User: The target is a protein adenylyltransferase from Pseudomonadota: MGREIRSVDIAKGGTRFCTCGRIDAEAQKIFDALQKDHWLSGLNKERFCEKLAEYYCELNMIHPFREGNGRVQRIFFEHLALSAGYELDWENVSRDEWIQANIDGVNVNYGPMEKIFKRIVRPL

The starting nanobody, numbered sequentially along its chain, is: QVQLVESGGGLVQPGGSLRLSCAASGFDMRLYLMTWVRQAPGKGPEWIADIIVGFPRNRDDSTKGRFTISRDNAKNTLYLQMTSLKPEDTALYYCTAEGFGAIDPDEDDYYRGPGTQVTVSS

A model of the two together, with the target as the first chain:
């Protein structure tokens, strides 16, 4: 039998390629949407933080159970912010606040994340 | 089979220029955080610059304005354009790739090439 149940094989150390390929395709859709939104350029701080929170949480939902995705994702949005004229200062964001904002974002409540970004986004 | 192979290093005089290449195979670098790192003998690694989804960032103040990271997605190749080279730029230069993570914790999502030597000397 062809192992159409490769997810069971993943649990036994089977193939991870199909899952990884699907994640890459979904992530590309988010990046395409960001490109259509001009990579969030030309926005004032209030609108930038609103959009940043929305896109951050949308990308995070693609990888809800993935290890390590938080670091590379944060780096991506740091790069995007710099190109849009902003920097992110994470110094005053506690671990508990950050975790809760991400949990709320998975439930399509972007308010807590937007609140964090309004506090940490600074014009260059 | 994931592989990163650097090239373009060599001996160059102070003030000279070099362009380093990092050819990737076995994965699509478009969705990876790609980084140039250098390490001189007896020193720790220095993160020079990184790029993700086409957005470059300089990590090292001493090379800012002299070194430019870029990539060619069609060739799956990362570049470091180096200008105004100084003796203190002498080091082994290598690239790294880091993905958004794997669903299976046993899967590697970090790769490093063997590096290319850059020597800046009269």
């Amino acid at each position: 039998m062809g192992r159409e149940i490769r997810s069971v094989d993943i649990a036994k150390g089977g193939t991870r390629f199909c899952t990884c390929g699907r994640i890459d395709a979904e992530a590309q859709k988010i990046f395409d949407a960001l490109q259509k939104d001009h990579w969030l350029s030309g926005l004032n701080k209030e609108r930038f933080c609103e959009k940043l929170a929305e896109y951050y949480c949308e990308l995070n939902m693609i990888h809800p159970f993935r290890e390590g995705n938080g670091r590379v994702q944060r780096i991506f949005f740091e790069h995007l912010a710099l190109s849009a004229g902003y920097e992110l200062d994470w110094e005053n964001v506690s671990r508990d606040e950050w975790i809760q904002a991400n949990i709320d974002g998975v439930n399509v409540n972007y308010g807590p994340m937007e609140k964090i970004f309004k506090r940490i986004v600074r014009p260059l | 089979q994931v592989q990163l192979v650097e090239s373009g290093g060599g001996l160059v005089q102070p003030g000279g220029s070099l362009r380093l290449s990092c050819a990737a195979s076995g994965f699509d670098m478009r969705l990876y955080l790609m980084t140039w790192v250098r390490q001189a003998p007896g020193k720790g690694p220095e993160w020079i610059a990184d790029i993700i989804v086409g957005f470059p960032r300089n990590r090292d103040d001493s090379t800012k304005g002299r070194f430019t990271i870029s990539r060619d997605n069609a060739k799956n190749t990362l570049y470091l354009q180096m200008t105004s080279l100084k003796p203190e730029d002498t080091a082994l230069y290598y690239c790294t790739a880091e993905g958004f993570g794997a669903i299976d914790p046993d899967e590697d999502d970090y790769y490093r090439g063997p590096g290319t030597q850059v020597t800046v000397s009269s």

Expert: All structures and effects here come from computational prediction, with no laboratory measurement.

User: What does Arg30→Trp in the binder's CDR1 do?

Expert: It is predicted to be tolerated. A hydrogen bond to target Gln28 gives way to packing against Gln28 and Phe31, apparently an even trade. The starting design remains the parent sequence, the running best on which variants are built.

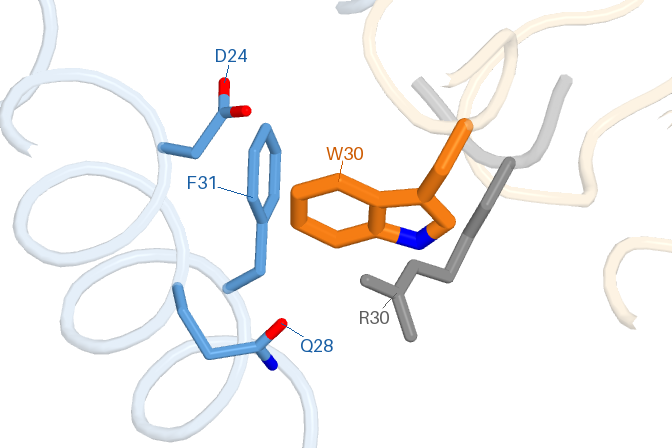
Arg30→Trp, with the old side chain gray, the new one orange, and target Asp24, Gln28 and Phe31 blue. Only one of the repeated predictions is pictured each time, with dashes for its possible hydrogen bonds; only those that persist from model to model count as bonds in the text.

User: And Val53→Lys in CDR2 with Phe100→Leu in CDR3?

Expert: The modelled interaction gets weaker. In the parent sequence, Val53 meets target Phe31, Trp39 and Phe76, while Phe100 meets target Phe31, Val72 and Gln73. The variant cannot be placed reliably. A charge among aromatic rings or the loss of a ring could be responsible.

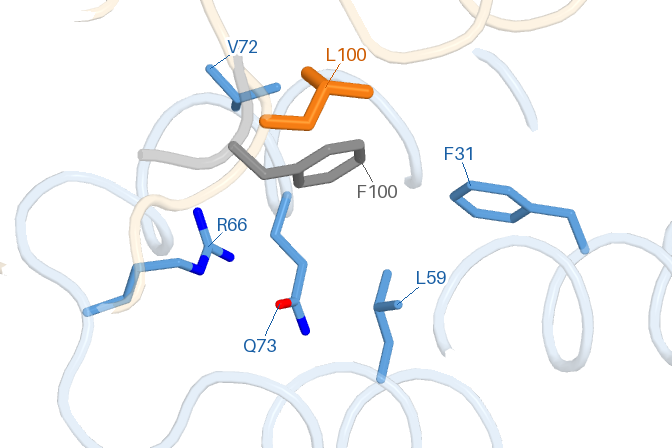
Phe100→Leu, overlaid on the earlier pose, near target Phe31, Val72 and Gln73.

User: What about Phe55→Leu in CDR2?

Expert: This comes out ahead in the prediction and becomes the parent sequence. Leucine keeps target Trp39, Phe76 and His79, exchanges Ser83 for Leu80, and adds a backbone hydrogen bond to His79. The smaller hydrophobic side chain may let the loop settle more snugly.

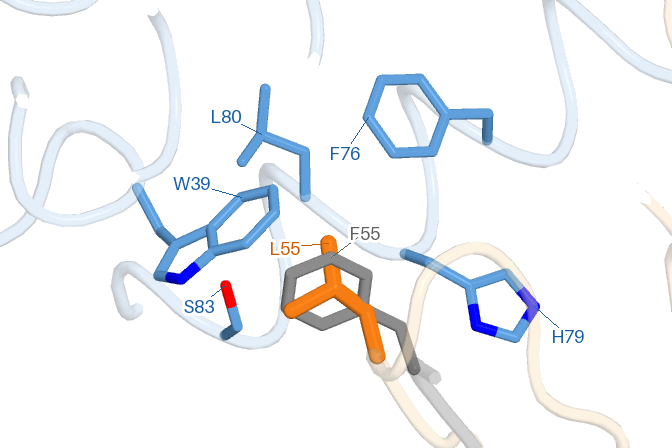
Phe55→Leu among target Trp39, Phe76, His79, Leu80 and Ser83.

User: And Leu55→Asn?

Expert: It is expected to hurt greatly. No dependable pose emerges, but asparagine is close to leucine in size, so its polarity probably suits target Trp39, Phe76 and Leu80 poorly. Leu55 stays.

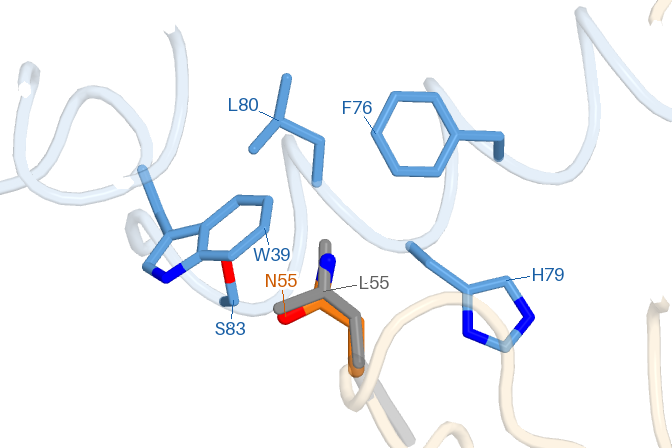
Leu55→Asn, overlaid on the earlier pose, near target Trp39, Phe76 and Leu80.

User: How do Ile52→Pro in CDR2 and Gly101→Ser in CDR3 fare?

Expert: The variant is predicted to bind far more weakly, and its placement is uncertain. Ile52 rests against target Phe76 and His79 in the parent sequence, while Gly101 only grazes target His63. Proline may distort the backbone, though serine's share is unknown.

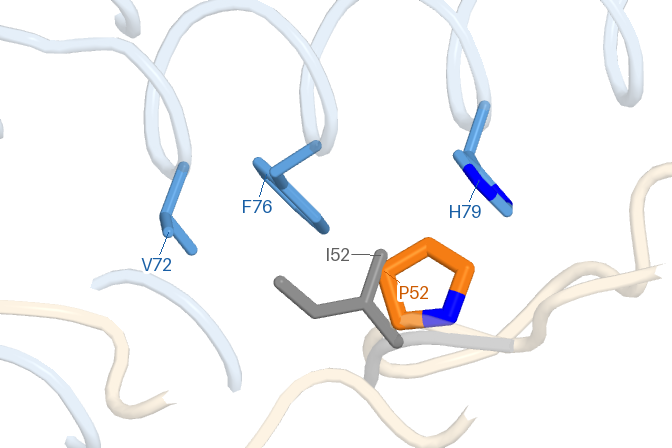
Ile52→Pro, overlaid on the earlier pose, near target Val72, Phe76 and His79.

User: What of Arg57→Tyr in CDR2 with Asp106→Glu in CDR3?

Expert: The modelled interaction is about unchanged, and neither mutation is kept. Tyrosine preserves packing with target His79 and Leu82 but loses arginine's salt bridge to Glu78 and hydrogen bond to His79. Binder position 106 has no lasting contact either way. The salt bridge may therefore be dispensable.

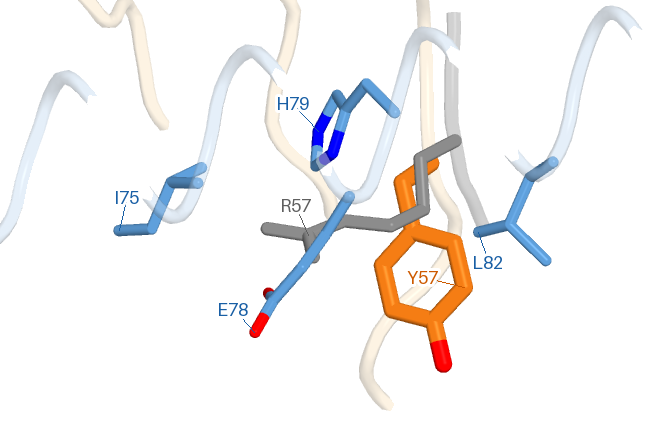
Arg57→Tyr beside target Glu78, His79 and Leu82.

User: Suppose Asp28→Ser and Arg30→Trp are combined in CDR1?

Expert: The pair is predicted to be advantageous and joins the parent sequence. Arg30 has no stable contact beforehand, whereas Trp30 lies across target Asp24, Ala27, Gln28 and Phe31, a helix face that plausibly suits a broad ring. Binder position 28 makes no steady contact before or after. Still, Trp30 alone is neutral in the starting design, so Ser28 or the Leu55 background may matter.

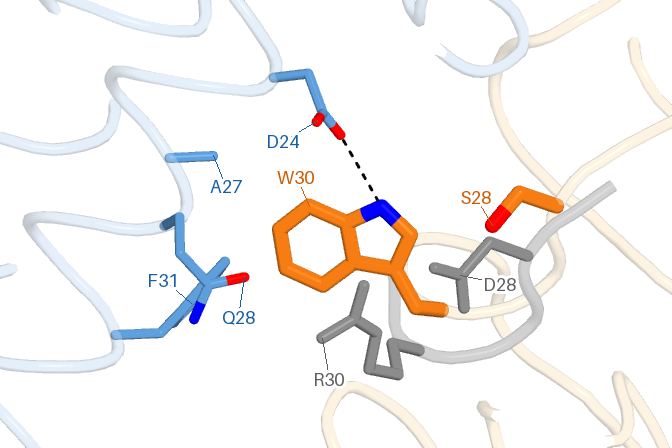
Arg30→Trp and Asp28→Ser with target Asp24, Ala27, Gln28 and Phe31.

User: What does Arg57→Lys do?

Expert: It comes out behind in the prediction, so Arg57 stays. Lysine retains the salt bridge to target Glu78 and packing with His79 and Leu82, so its own contacts do not explain the drop. The pose shifts and binder Leu55 loses target Trp39, which might contribute.

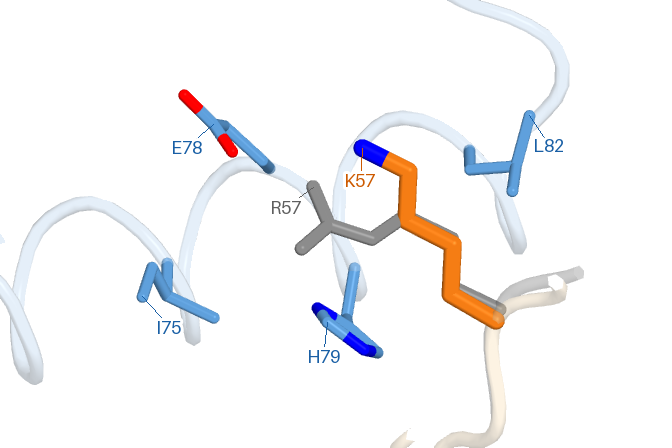
Arg57→Lys beside target Glu78, His79 and Leu82.

User: And Trp30→Leu with Pro105→Trp in CDR3?

Expert: Together they are predicted to be very damaging. Leu30 holds target Gln28 and Phe31 but gives up Asp24 and Ala27. Trp105 reaches target Arg66, where proline has no regular partner. Reduced helix coverage, a reshaped CDR3, or both could be the cause.

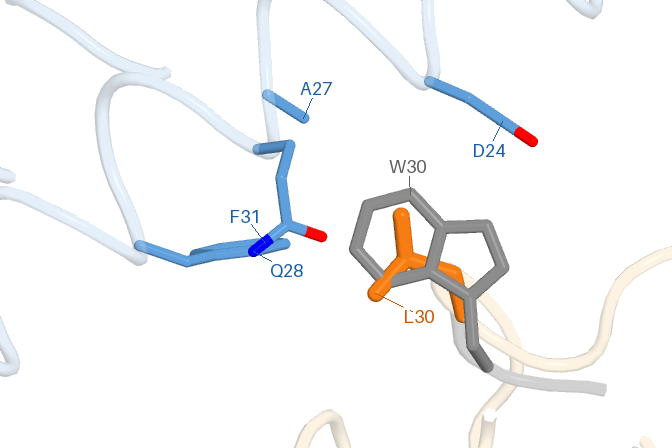
Trp30→Leu against target Asp24, Ala27, Gln28 and Phe31.

User: How about Leu31→Phe in CDR1?

Expert: The modelled interaction gets much weaker. Leucine touches target Ala27 and Phe31; the new ring keeps the latter and trades Ala27 for Asp24 and Gln28. Binder Trp30 meanwhile loses its packing with target Asp24, Ala27 and Gln28, despite gaining a hydrogen bond to Gln28. The two bulky neighbours seem to compete for one surface.

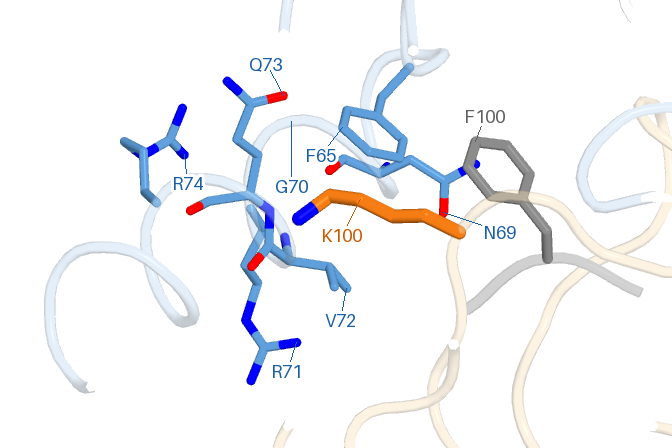
Binder Leu31→Phe near target Asp24, Ala27, Gln28 and Phe31, in close-up.

User: And Ile52→Trp with Phe100→Lys?

Expert: This pair is expected to hurt badly, and no reliable pose results. Tryptophan may crowd target Phe76 and His79, where isoleucine fits. Phe100 only brushes target Ile5, Pro64 and Phe65 in the parent sequence, so contacts say little about lysine's role.

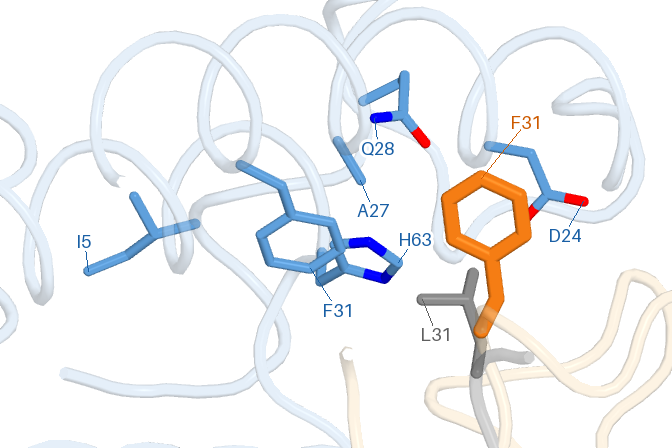
Binder Leu31→Phe beside target Asp24, Ala27, Gln28 and Phe31.

User: What happens with Ile52→Trp and Arg57→Tyr?

Expert: The variant falls far behind in the prediction, without a trustworthy pose. Both original residues lean on target His79. Since Tyr57 is tolerated in an earlier pairing, excess bulk at binder position 52 is the likelier cause, though it is not isolated.

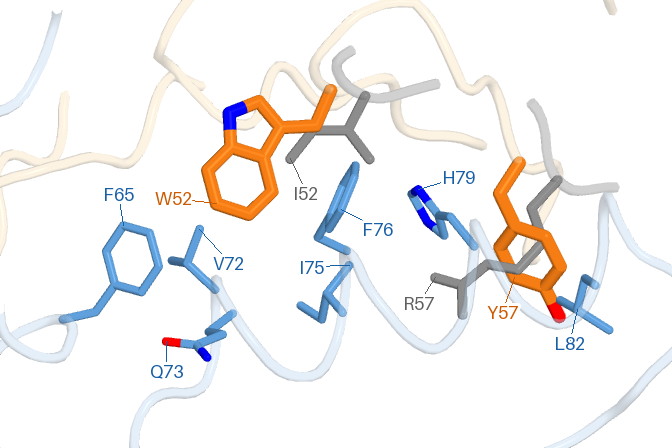
Ile52→Trp and Arg57→Tyr near target Phe76, His79 and Leu82.

User: And Phe100→Trp with Gly101→Phe?

Expert: This variant is predicted to bind far more tightly and becomes the parent sequence. Both positions previously only skim the target. In the shifted pose, Trp100 nestles among target Phe31, Leu59, Val72, Gln73 and Phe76 and hydrogen-bonds to Gln73, while Phe101 meets target Ile23 and His63. The rings probably fill a largely hydrophobic hollow, but their contributions cannot be separated.

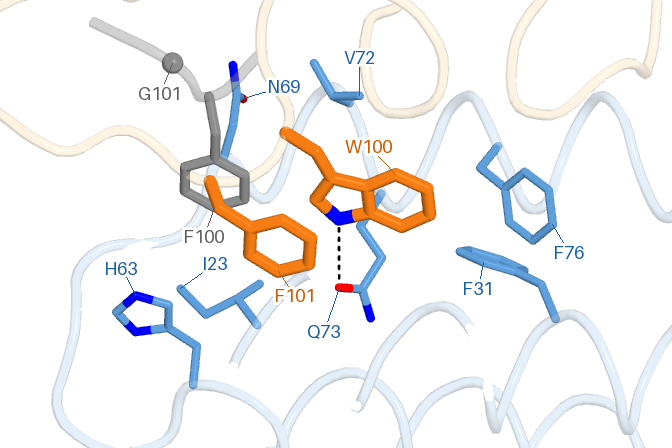
Phe100→Trp and Gly101→Phe, with the old binder overlaid on the new pose, near target Ile23, Phe31, His63 and Gln73.

User: What about Ile52→Leu with Gly99→Pro in CDR3?

Expert: They are predicted to be highly damaging. Leu52 keeps target Phe76 but loses His79. Gly99's backbone hydrogen bond to target Asn69 disappears, leaving proline in glancing contact with Asn69 and Val72. Altered branching or proline's rigid backbone, which lacks an amide hydrogen, could each spoil the fit.

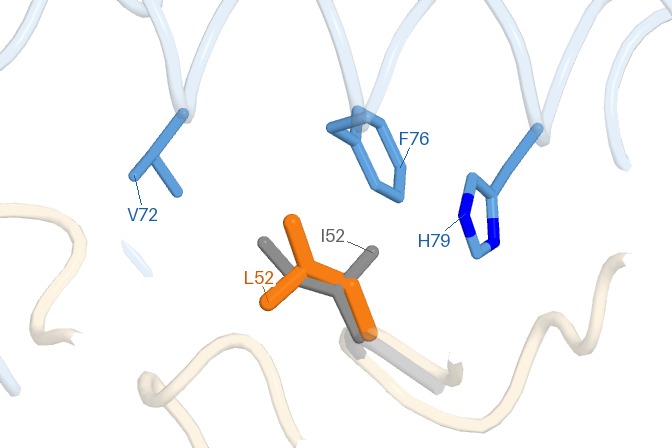
Ile52→Leu beside target Val72, Phe76 and His79.

User: And Glu107→Asp in CDR3?

Expert: It comes out level in the prediction, so Glu107 stays. The salt bridge moves from target Arg6 to Arg16, suggesting that either acid can find a partner.

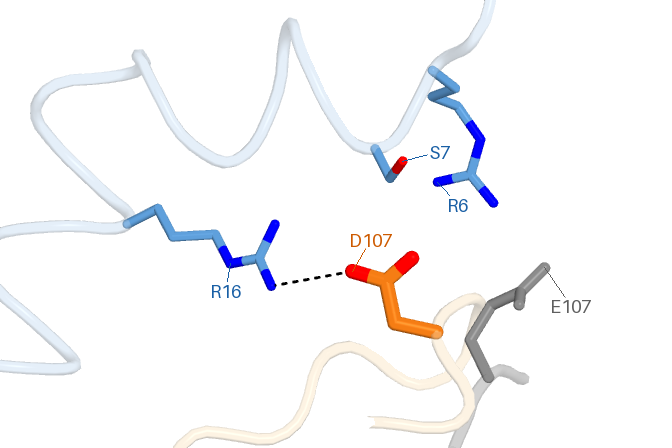
Glu107→Asp near target Arg6, Ser7 and Arg16.

User: Which design is best overall?

Expert: The one carrying Asp28→Ser, Arg30→Trp, Phe55→Leu, Phe100→Trp and Gly101→Phe, predicted to bind far more tightly than the start: QVQLVESGGGLVQPGGSLRLSCAASGFSMWLYLMTWVRQAPGKGPEWIADIIVGLPRNRDDSTKGRFTISRDNAKNTLYLQMTSLKPEDTALYYCTAEGWFAIDPDEDDYYRGPGTQVTVSS

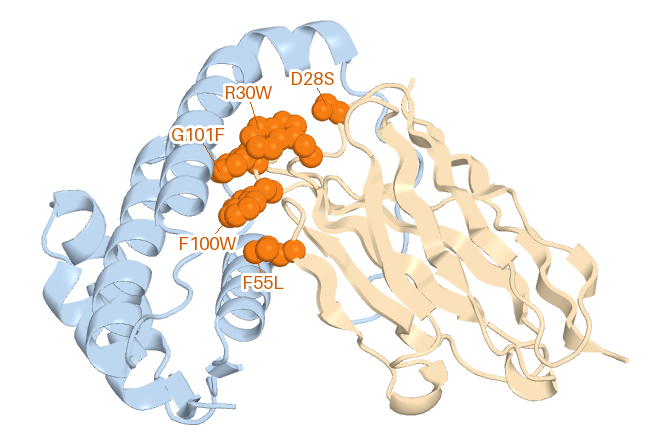
The final complex, with the target pale blue, the binder pale orange and the changed side chains as orange spheres.

User: What does this target want from a binder?

Expert: The predictions favor well-fitted hydrophobic side chains against its helices. In CDR3, that means the aromatic pair Trp100 and Phe101, reaching target Phe31, Phe76 and Ile23. In CDR1, they favor broad Trp30 beside the smaller Leu31. In CDR2, they favor aliphatic Ile52, Val53 and Leu55 around target Trp39, Phe76 and His79. Binder Arg57, Glu98 and Glu107 add salt bridges to target Glu78, Arg71 and Arg6, respectively.

In the binder, the predictions argue against polar Asn55, bulky Phe31 and Lys57. With less certainty, because the mutations come in pairs, they also disfavor replacing Ile52, shrinking Trp30, proline at 99, and lysine at 53 or 100.